# Side-chain swaps in a minibinder against a repressor/NMN adenylyltransferase

The target was the bifunctional DNA-binding transcriptional repressor/NMN adenylyltransferase from Bacteroidota.

Target sequence: MDIKLPIKIGITGPESTGKTWLAEQLATYFKTDYTPEYAREYLLKLNRPYSYDDVIEIAKNQWEMINKQQTNNSKVLIYDTEMLVIYVWLIYKYKKCPQWIIDAFHNQSIDLYLLCYPDIEWNYDPLRENPDDRMELFNIYENELIKAKKNYIIVTQQLEQRFANVLNYLKNNYPYIF

Starting minibinder sequence: QARYQLSADPTEAEAAAMRFIRDEALANGIQVVGNPEDGFSFSLEEIERMMEVAREQGDEEALRLFEEMRARVLAAQ

Here is the predicted structure of the unmutated complex.
Amino acid sequence: MDIKLPIKIGITGPESTGKTWLAEQLATYFKTDYTPEYAREYLLKLNRPYSYDDVIEIAKNQWEMINKQQTNNSKVLIYDTEMLVIYVWLIYKYKKCPQWIIDAFHNQSIDLYLLCYPDIEWNYDPLRENPDDRMELFNIYENELIKAKKNYIIVTQQLEQRFANVLNYLKNNYPYIF
Amino acid sequence: QARYQLSADPTEAEAAAMRFIRDEALANGIQVVGNPEDGFSFSLEEIERMMEVAREQGDEEALRLFEEMRARVLAAQ
């Protein structure tokens, strides 16, 4: 049996669903880092409302970071969001998306998506736009993962239980990374 | 044992049924997994459990969809 290492885990889903927290917990547990969401740094430095072209710039940088491989001791690579988040962002807000971003989502080398369910109480997030549409967005995320034939699990429950459930899934399905 | 397989390009009705089944599975502590080799699927036992929930809630539309799904699994055995 050919064991693929490292296993690449992408954390995806609507805003305010605990994605970054989960990335931090997984990185700490596996004694590694995670690839951060580029949009946060970019938008925090922006002195104006963002535009479609800003999202394209974010997409280019996120894609570059995803293609950079971390080869330290870790049997796991963790990505705090990936190209699906950008695709959904562009389609939901602007009703259009360049083909290269669609292709990037289909071709990104992620082995397991952790799709975060919006069952965490909504909190302020300077990057968020509308808390009432989180379930609508979740359905879009899941449909796109299904259409693209991606391997995913739905991550639910509150923070600590959420992390424990992910670890249990990983132990059962990816025991060789422990 | 046959399973109900959701297609990669579901109809709007299939998508709505999938979302209902997903939410009921999550509410009952059942892990929902999408796997490219198996597709998105449910066992006969899972379908029958969701039929019981739909019946208790009086959700006749959901019950009708689950009955059709069950019939397809049984025909495949």
């Amino acid at each position: 049996m050919d064991i693929k290492l490292p296993i690449k885990i992408g954390i995806t889903g609507p805003e305010s669903t605990g994605k970054t927290w989960l990335a931090e917990q997984l990185a700490t547990y596996f004694k590694t880092d995670y690839t951060p969401e580029y949009a946060r740094e970019y938008l925090l430095k922006l002195n104006r409302p963002y535009s479609y072209d800003d999202v394209i710039e974010i997409a280019k940088n996120q894609w570059e970071m995803i293609n950079k491989q971390q080869t330290n001791n870790s049997k796991v690579l963790i990505y705090d969001t990936e190209m699906l988040v950008i695709y959904v962002w562009l389609i939901y807000k602007y009703k259009k998306c360049p083909q290269w971003i669609i292709d990037a989502f289909h071709n990104q080398s992620i082995d397991l998506y952790l799709l975060c369910y919006p069952d965490i109480e909504w909190n302020y997030d300077p990057l968020r736009e509308n808390p009432d549409d989180r379930m609508e967005l979740f359905n879009i995320y899941e449909n796109e993962l299904i259409k693209a034939k991606k391997n995913y699990i739905i991550v639910t429950q509150q923070l600590e239980q959420r992390f424990a459930n992910v670890l249990n899934y990983l132990k059962n399905n990816y025991p060789y990374i422990f | 044992q046959a399973r109900y397989q959701l297609s990669a390009d579901p109809t709007e009705a299939e998508a709505a049924a999938m979302r209902f089944i997903r939410d009921e599975a999550l509410a009952n502590g059942i892990q929902v997994v999408g796997n490219p080799e198996d597709g998105f699927s449910f066992s006969l036992e899972e379908i029958e459990r969701m039929m019981e929930v739909a019946r208790e809630q009086g959700d006749e539309e959901a019950l009708r969809l689950f009955e059709e799904m069950r019939a397809r699994v049984l025909a495949a055995q």

All structures and binding effects described here were predicted by computation, and none was measured.

## Q31K/G34Q

The first candidate changed two binder loop residues: Q31, which grazed target I153 and Y169, and G34, whose backbone hydrogen-bonded to that of target Y152. The Q31K/G34Q form was predicted to grip the target far less tightly than the starting design. It could not be placed reliably on the target, and the loss could not be assigned to either swap alone.

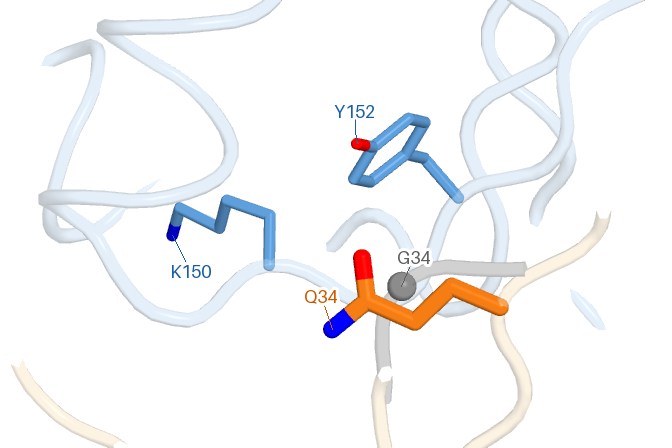
Binder swap G34Q beside target K150 and Y152, with the old residue in gray, the new one in orange and the target's residues in blue. In every panel, a dashed line is a polar contact in that particular model; a bond that most other predictions lack is treated as absent in the text.

## F40Y

Binder loop residue F40, in faint contact with target E142 and Y152, became tyrosine. When F40Y was introduced, predicted binding held roughly steady. The tyrosine lay against E142 and hydrogen-bonded to it, a gain perhaps offset by the cost of taking both polar groups out of water. The starting sequence remained the working design.

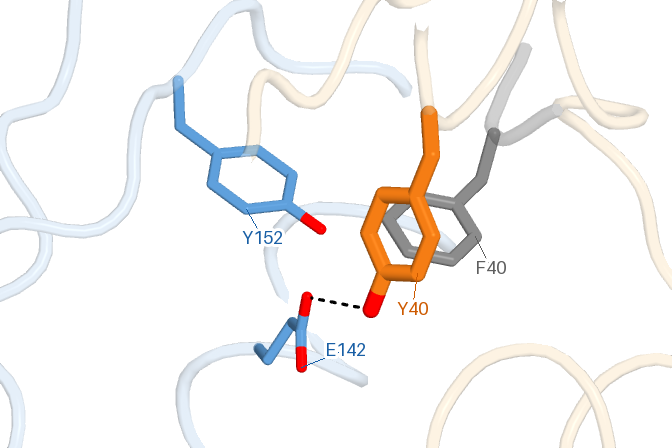
Binder swap F40Y with target E142 and Y152.

## V32F

Phenylalanine replaced binder loop residue V32, which rested against target I154 and shared a backbone hydrogen bond with it. The modelled interaction lost strength against the working design. No dependable binding geometry emerged, but an aromatic ring may have been too bulky for a place where the two backbones ran so close.

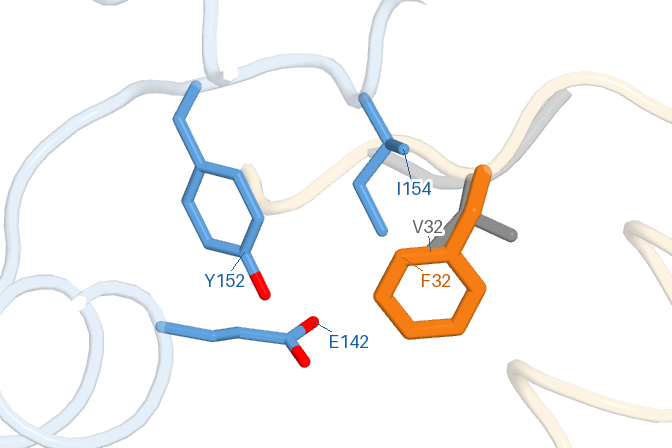
Binder swap V32F with target E142, Y152 and I154.

## R22N/D23T

This candidate altered neighbours in the binder's first helix. R22 lay against target F138 and I154, hydrogen-bonded to N139 and formed a salt bridge with E142, while D23 hydrogen-bonded to target Y117. The pair amounted to a large predicted loss for binding, with no trustworthy placement on the target. Asparagine lacks arginine's charge and reach, which offered a plausible reason, although D23T could also have contributed.

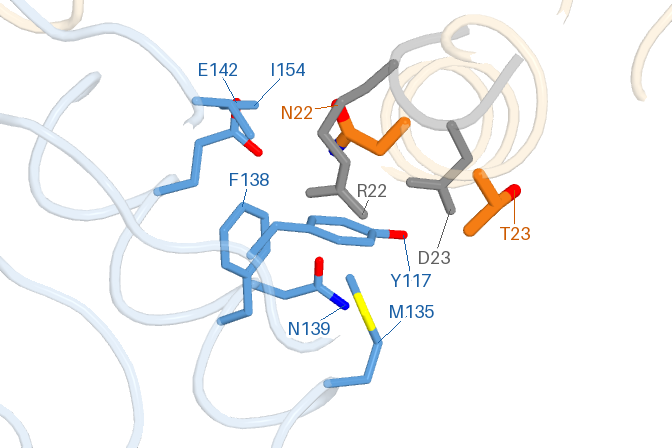
Binder swaps R22N/D23T, overlaid on the earlier design's pose, with target Y117, F138, N139, E142 and I154.

## R22E

Binder R22, the salt-bridge partner of target E142, was next changed on its own, to glutamate. The R22E form was predicted to hold the target far less tightly, and its position was left uncertain. The swap presumably removed arginine's contacts while also bringing a negative charge near E142.

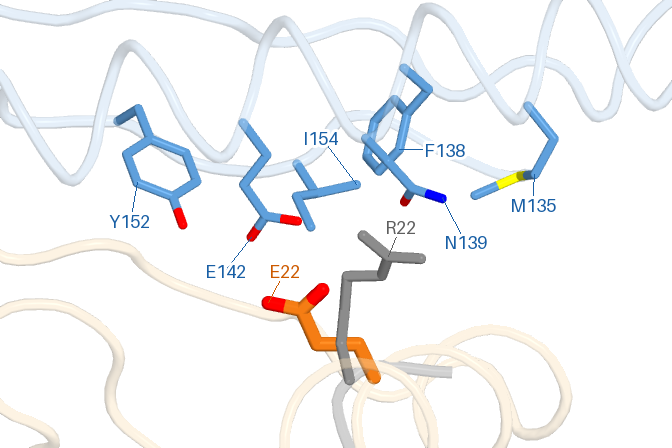
Binder swap R22E with target F138, N139, E142 and I154.

## R22K

Lysine then replaced binder R22 opposite target F138, N139, E142 and I154. With R22K in the working design, computed binding declined sharply, and no reliable complex was obtained. Positive charge alone therefore seemed insufficient. Arginine's flat guanidinium group reaches farther than lysine's amine and may have been needed to engage N139 and E142 together.

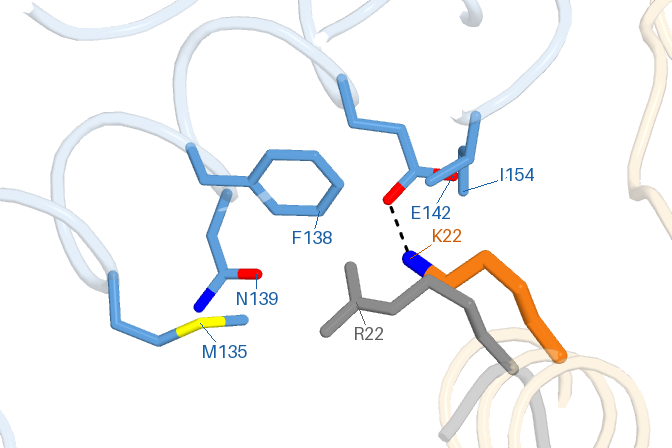
Binder swap R22K with target F138, N139, E142 and I154.

## D23M

Binder D23, which hydrogen-bonded to target Y117 from the first helix, became methionine. The predicted interaction lost much of its strength against the working design. The new contacts could not be established, but methionine is a poor hydrogen-bond acceptor and probably could not stand in for the carboxylate beside Y117.

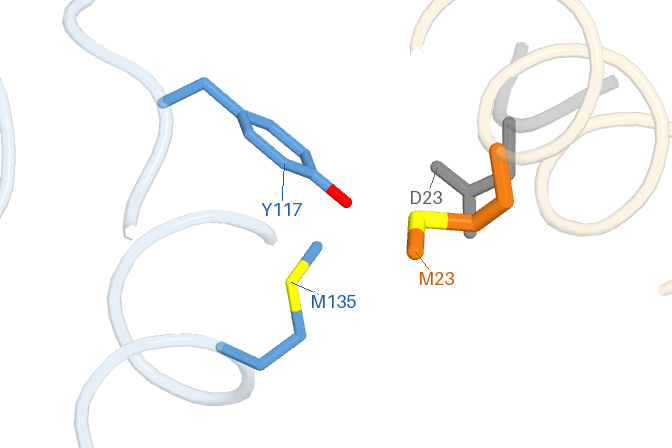
Binder swap D23M with target Y117 and M135.

## D23Y/V32Y

Tyrosines replaced both binder D23, the partner of target Y117, and binder V32, the partner of target I154. By prediction, this was a heavy loss for binding, and the candidate found no convincing position on the target. Both sites had already proved sensitive, so either ring might have been responsible. The working design was still the starting sequence.

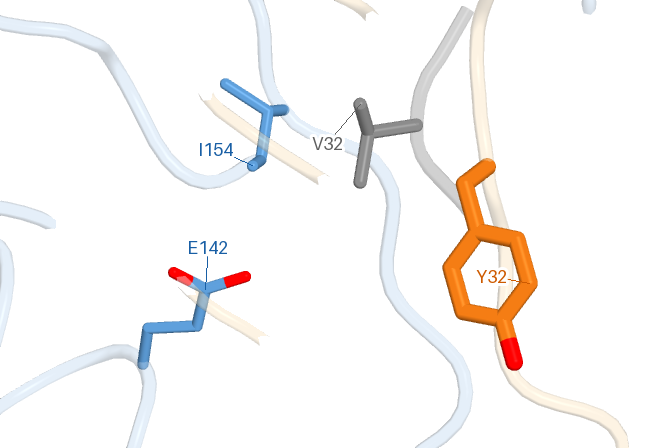
Binder swap V32Y with target E142 and I154.

## A15L

Binder A15, in the first helix, had no lasting contact with the target and was changed to leucine. The A15L form was predicted to grip the target far more tightly. Leucine settled against target N143 and I146, and binder A8 gained a backbone hydrogen bond to target K149. The longer side chain probably covered nonpolar surface on the target helix that alanine could not reach. This candidate became the working design.

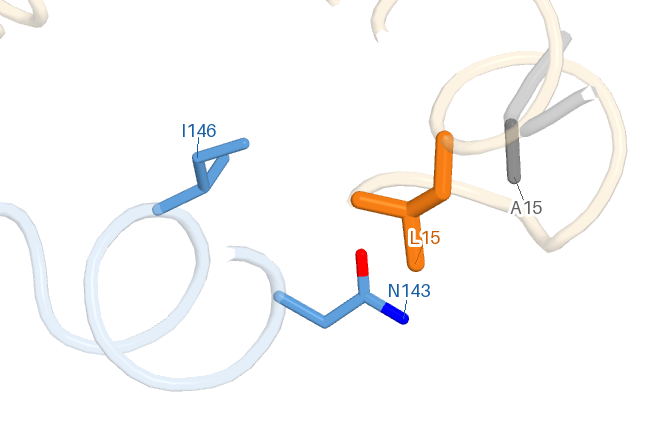
Binder swap A15L with target N143 and I146.

## L26I

Farther along the same helix, binder L26, now resting on target Y117, was exchanged for isoleucine. When L26I was introduced, modelled binding stayed about level. Isoleucine kept the Y117 contact and also met target T156, suggesting that either isomer could cover this patch. The swap was not retained.

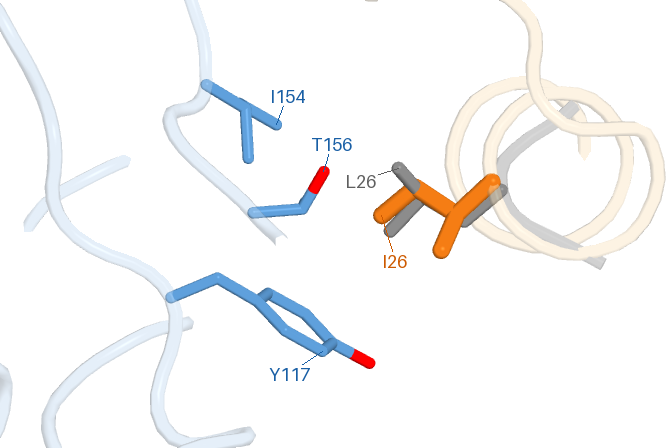
Binder swap L26I with target Y117, I154 and T156.

## L15Y/F40I

This pair changed binder L15, which touched target N143 and I146, and binder F40, which by now lay against target I146 and Y152. The predicted interaction roughly kept the strength of the working design. Y15 retained only N143, and I40 made no persistent contact, so the contacts did not explain the even result. Neither swap was carried forward.

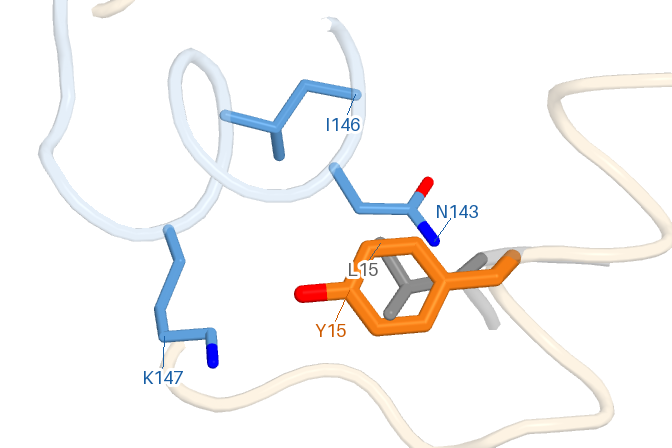
Binder swap L15Y with target N143, I146 and K147.

## A8V/G34Q

Both of these binder loop positions hydrogen-bonded through their backbones, A8 to target K149 and G34 to the backbone of target Y152. Together, A8V/G34Q counted as a predicted gain for binding. Both bonds persisted, Q34 now leaned on Y152, and binder V33 gained contact with target Y169, although binder Q31 lost a hydrogen bond to the backbone of target I154.

The added packing may have helped, but neither swap was tested alone. Glycine was evidently dispensable at position 34, so the earlier Q31K/G34Q result might have reflected the lysine or the different surrounding sequence. Both A8V and G34Q entered the working design.

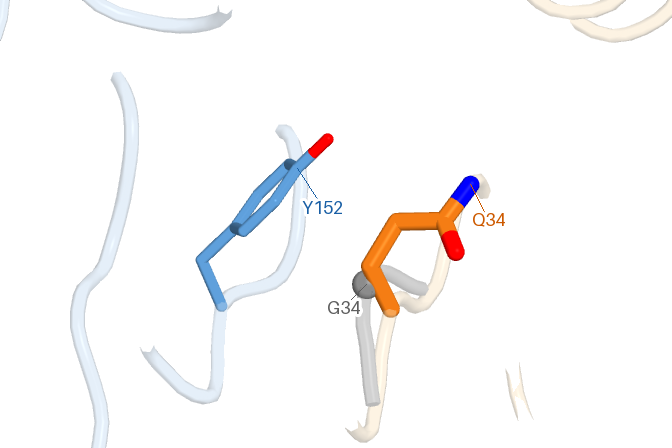
Binder swap G34Q with target Y152.

## Q34R

Binder Q34, which met target Y152 through both backbone pairing and packing, then became arginine. The Q34R form was predicted to hold the target more tightly. Arginine preserved those contacts, while binder L6 gained packing against target K149, binder S7 a backbone hydrogen bond to K149, and binder F40 packing against Y152. Arginine often lies favorably on aromatic rings, though the benefit could also have come from the loops settling elsewhere. The swap was kept.

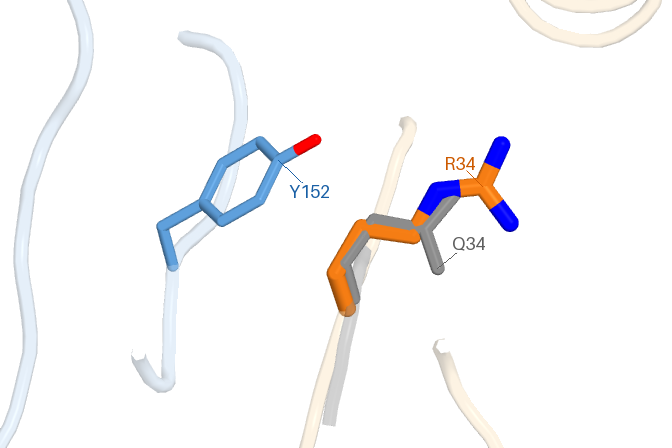
Binder swap Q34R with target Y152.

## V32I

Binder V32, still paired with and resting against target I154, was changed to isoleucine. With V32I in the working design, predicted binding was essentially unchanged, and both interactions survived. Unlike the aromatic residues tried here, isoleucine shares valine's branching near the backbone, which probably suited this extended stretch. Valine was retained.

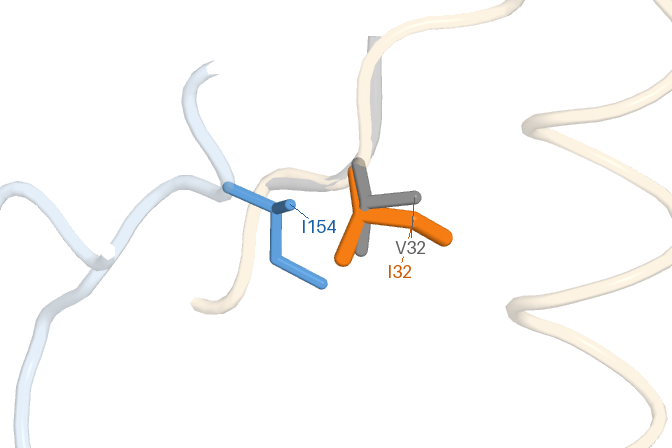
Binder swap V32I with target I154.

## R22I

Isoleucine replaced binder R22, which still engaged target F138, N139, E142 and I154. The computed interaction fell far below the strength of the working design. I22 merely rested against E142, without the salt bridge or arginine's other contacts. Binder L15 and L26 picked up target K147 and I154, respectively, while binder L6 left target K149. Nonpolar packing apparently could not replace arginine's polar network.

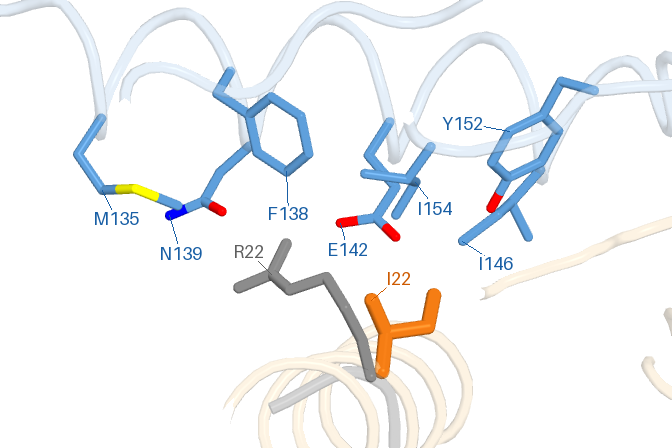
Binder swap R22I with target F138, N139, E142 and I154.

## Q31I

Binder loop residue Q31, which only brushed target I153, I154, N165 and Y169, became isoleucine. In the prediction, Q31I was of little consequence for binding. I31 lay against Y169, but this contact may have been too peripheral to matter, and the working design kept glutamine.

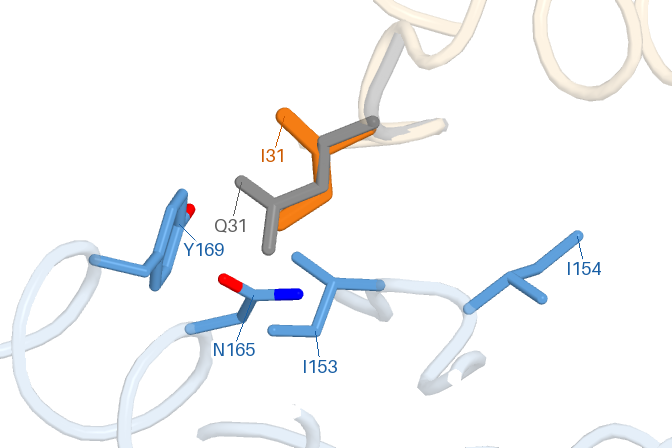
Binder swap Q31I with target I153, I154, N165 and Y169.

## L6G

Binder loop residue L6, which lay against target K149, was changed to glycine. The L6G form was predicted to grip the target much less tightly and was set aside. Glycine made no stable contact, binder S7 lost its backbone hydrogen bond to K149, and binder F40 came away from target K149 and Y152, although binder P36 gained contact with K149. Removing leucine and freeing the backbone probably loosened the surrounding loops.

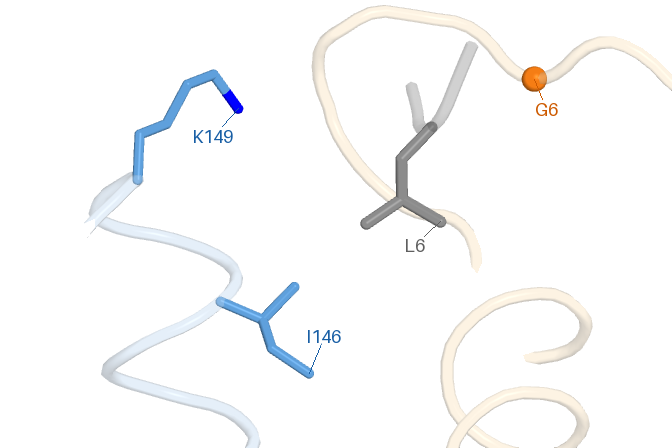
Binder swap L6G with target I146 and K149.

## P10R

Arginine replaced binder loop residue P10, which rested on target K147. When P10R was introduced, predicted binding declined steeply. R10 hydrogen-bonded to the backbone of target I146 and touched K147 and K149, but its positive charge sat close to that of K149, and binder L6 and S7 lost their contacts with that lysine. Repulsion, the loss of proline's rigidity, or both may have outweighed the new contacts. The swap was not kept.

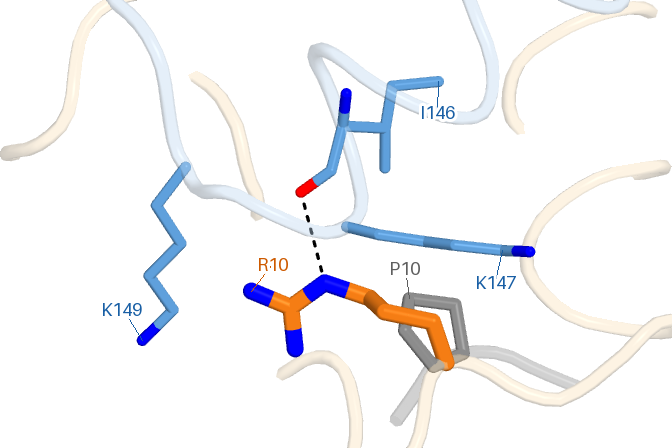
Binder swap P10R with target I146, K147 and K149.

## A8V/A15L/G34R and the target's preferences

The best design overall was the Q34R candidate, which differed from the start by A8V/A15L/G34R. It was predicted to bind far better than the starting design, and its interface was modelled with confidence.

Final sequence: QARYQLSVDPTEAELAAMRFIRDEALANGIQVVRNPEDGFSFSLEEIERMMEVAREQGDEEALRLFEEMRARVLAAQ

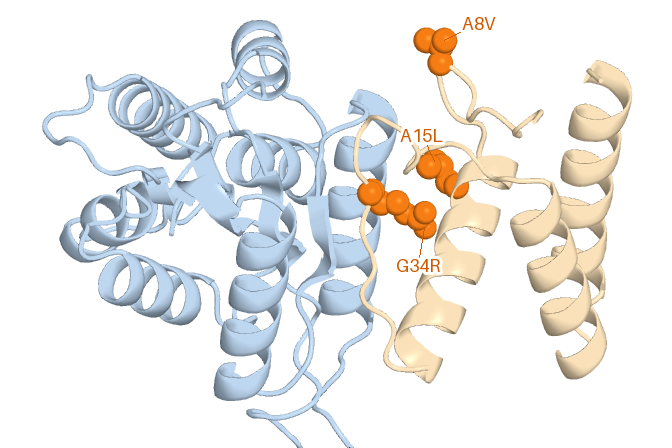
The whole final complex, with the target in pale blue, the binder in pale orange and the side chains that differ from the start as orange spheres.

The predictions most consistently favored arginine at binder position 22, where it joined target F138, N139, E142 and I154. Every replacement, even lysine, fared far worse. Along the same helix they favored nonpolar side chains: L15 against target N143 and I146, and leucine or isoleucine at position 26 against target Y117 and T156. Binder M18 also covered I146 but was never varied. Binder D23 appeared worth keeping, although its bond to Y117 was not among the final contacts.

Along the target's strand, the favored designs paired the backbones of binder positions 32 and 34 with target I154 and Y152. Valine or isoleucine suited position 32 and arginine did best at 34, with binder V33 against target I153 and Y169 and binder P36 against target N151. Near target K147 and K149, the predictions favored keeping binder L6 and P10, together with the backbone bond from S7.

The predictions argued against aromatic bulk at binder position 32, glycine at 6 and arginine at 10, beside the target's lysines. Extra contacts from F40Y, L26I and Q31I brought no clear predicted benefit, so a new contact was not by itself a sign of a better design.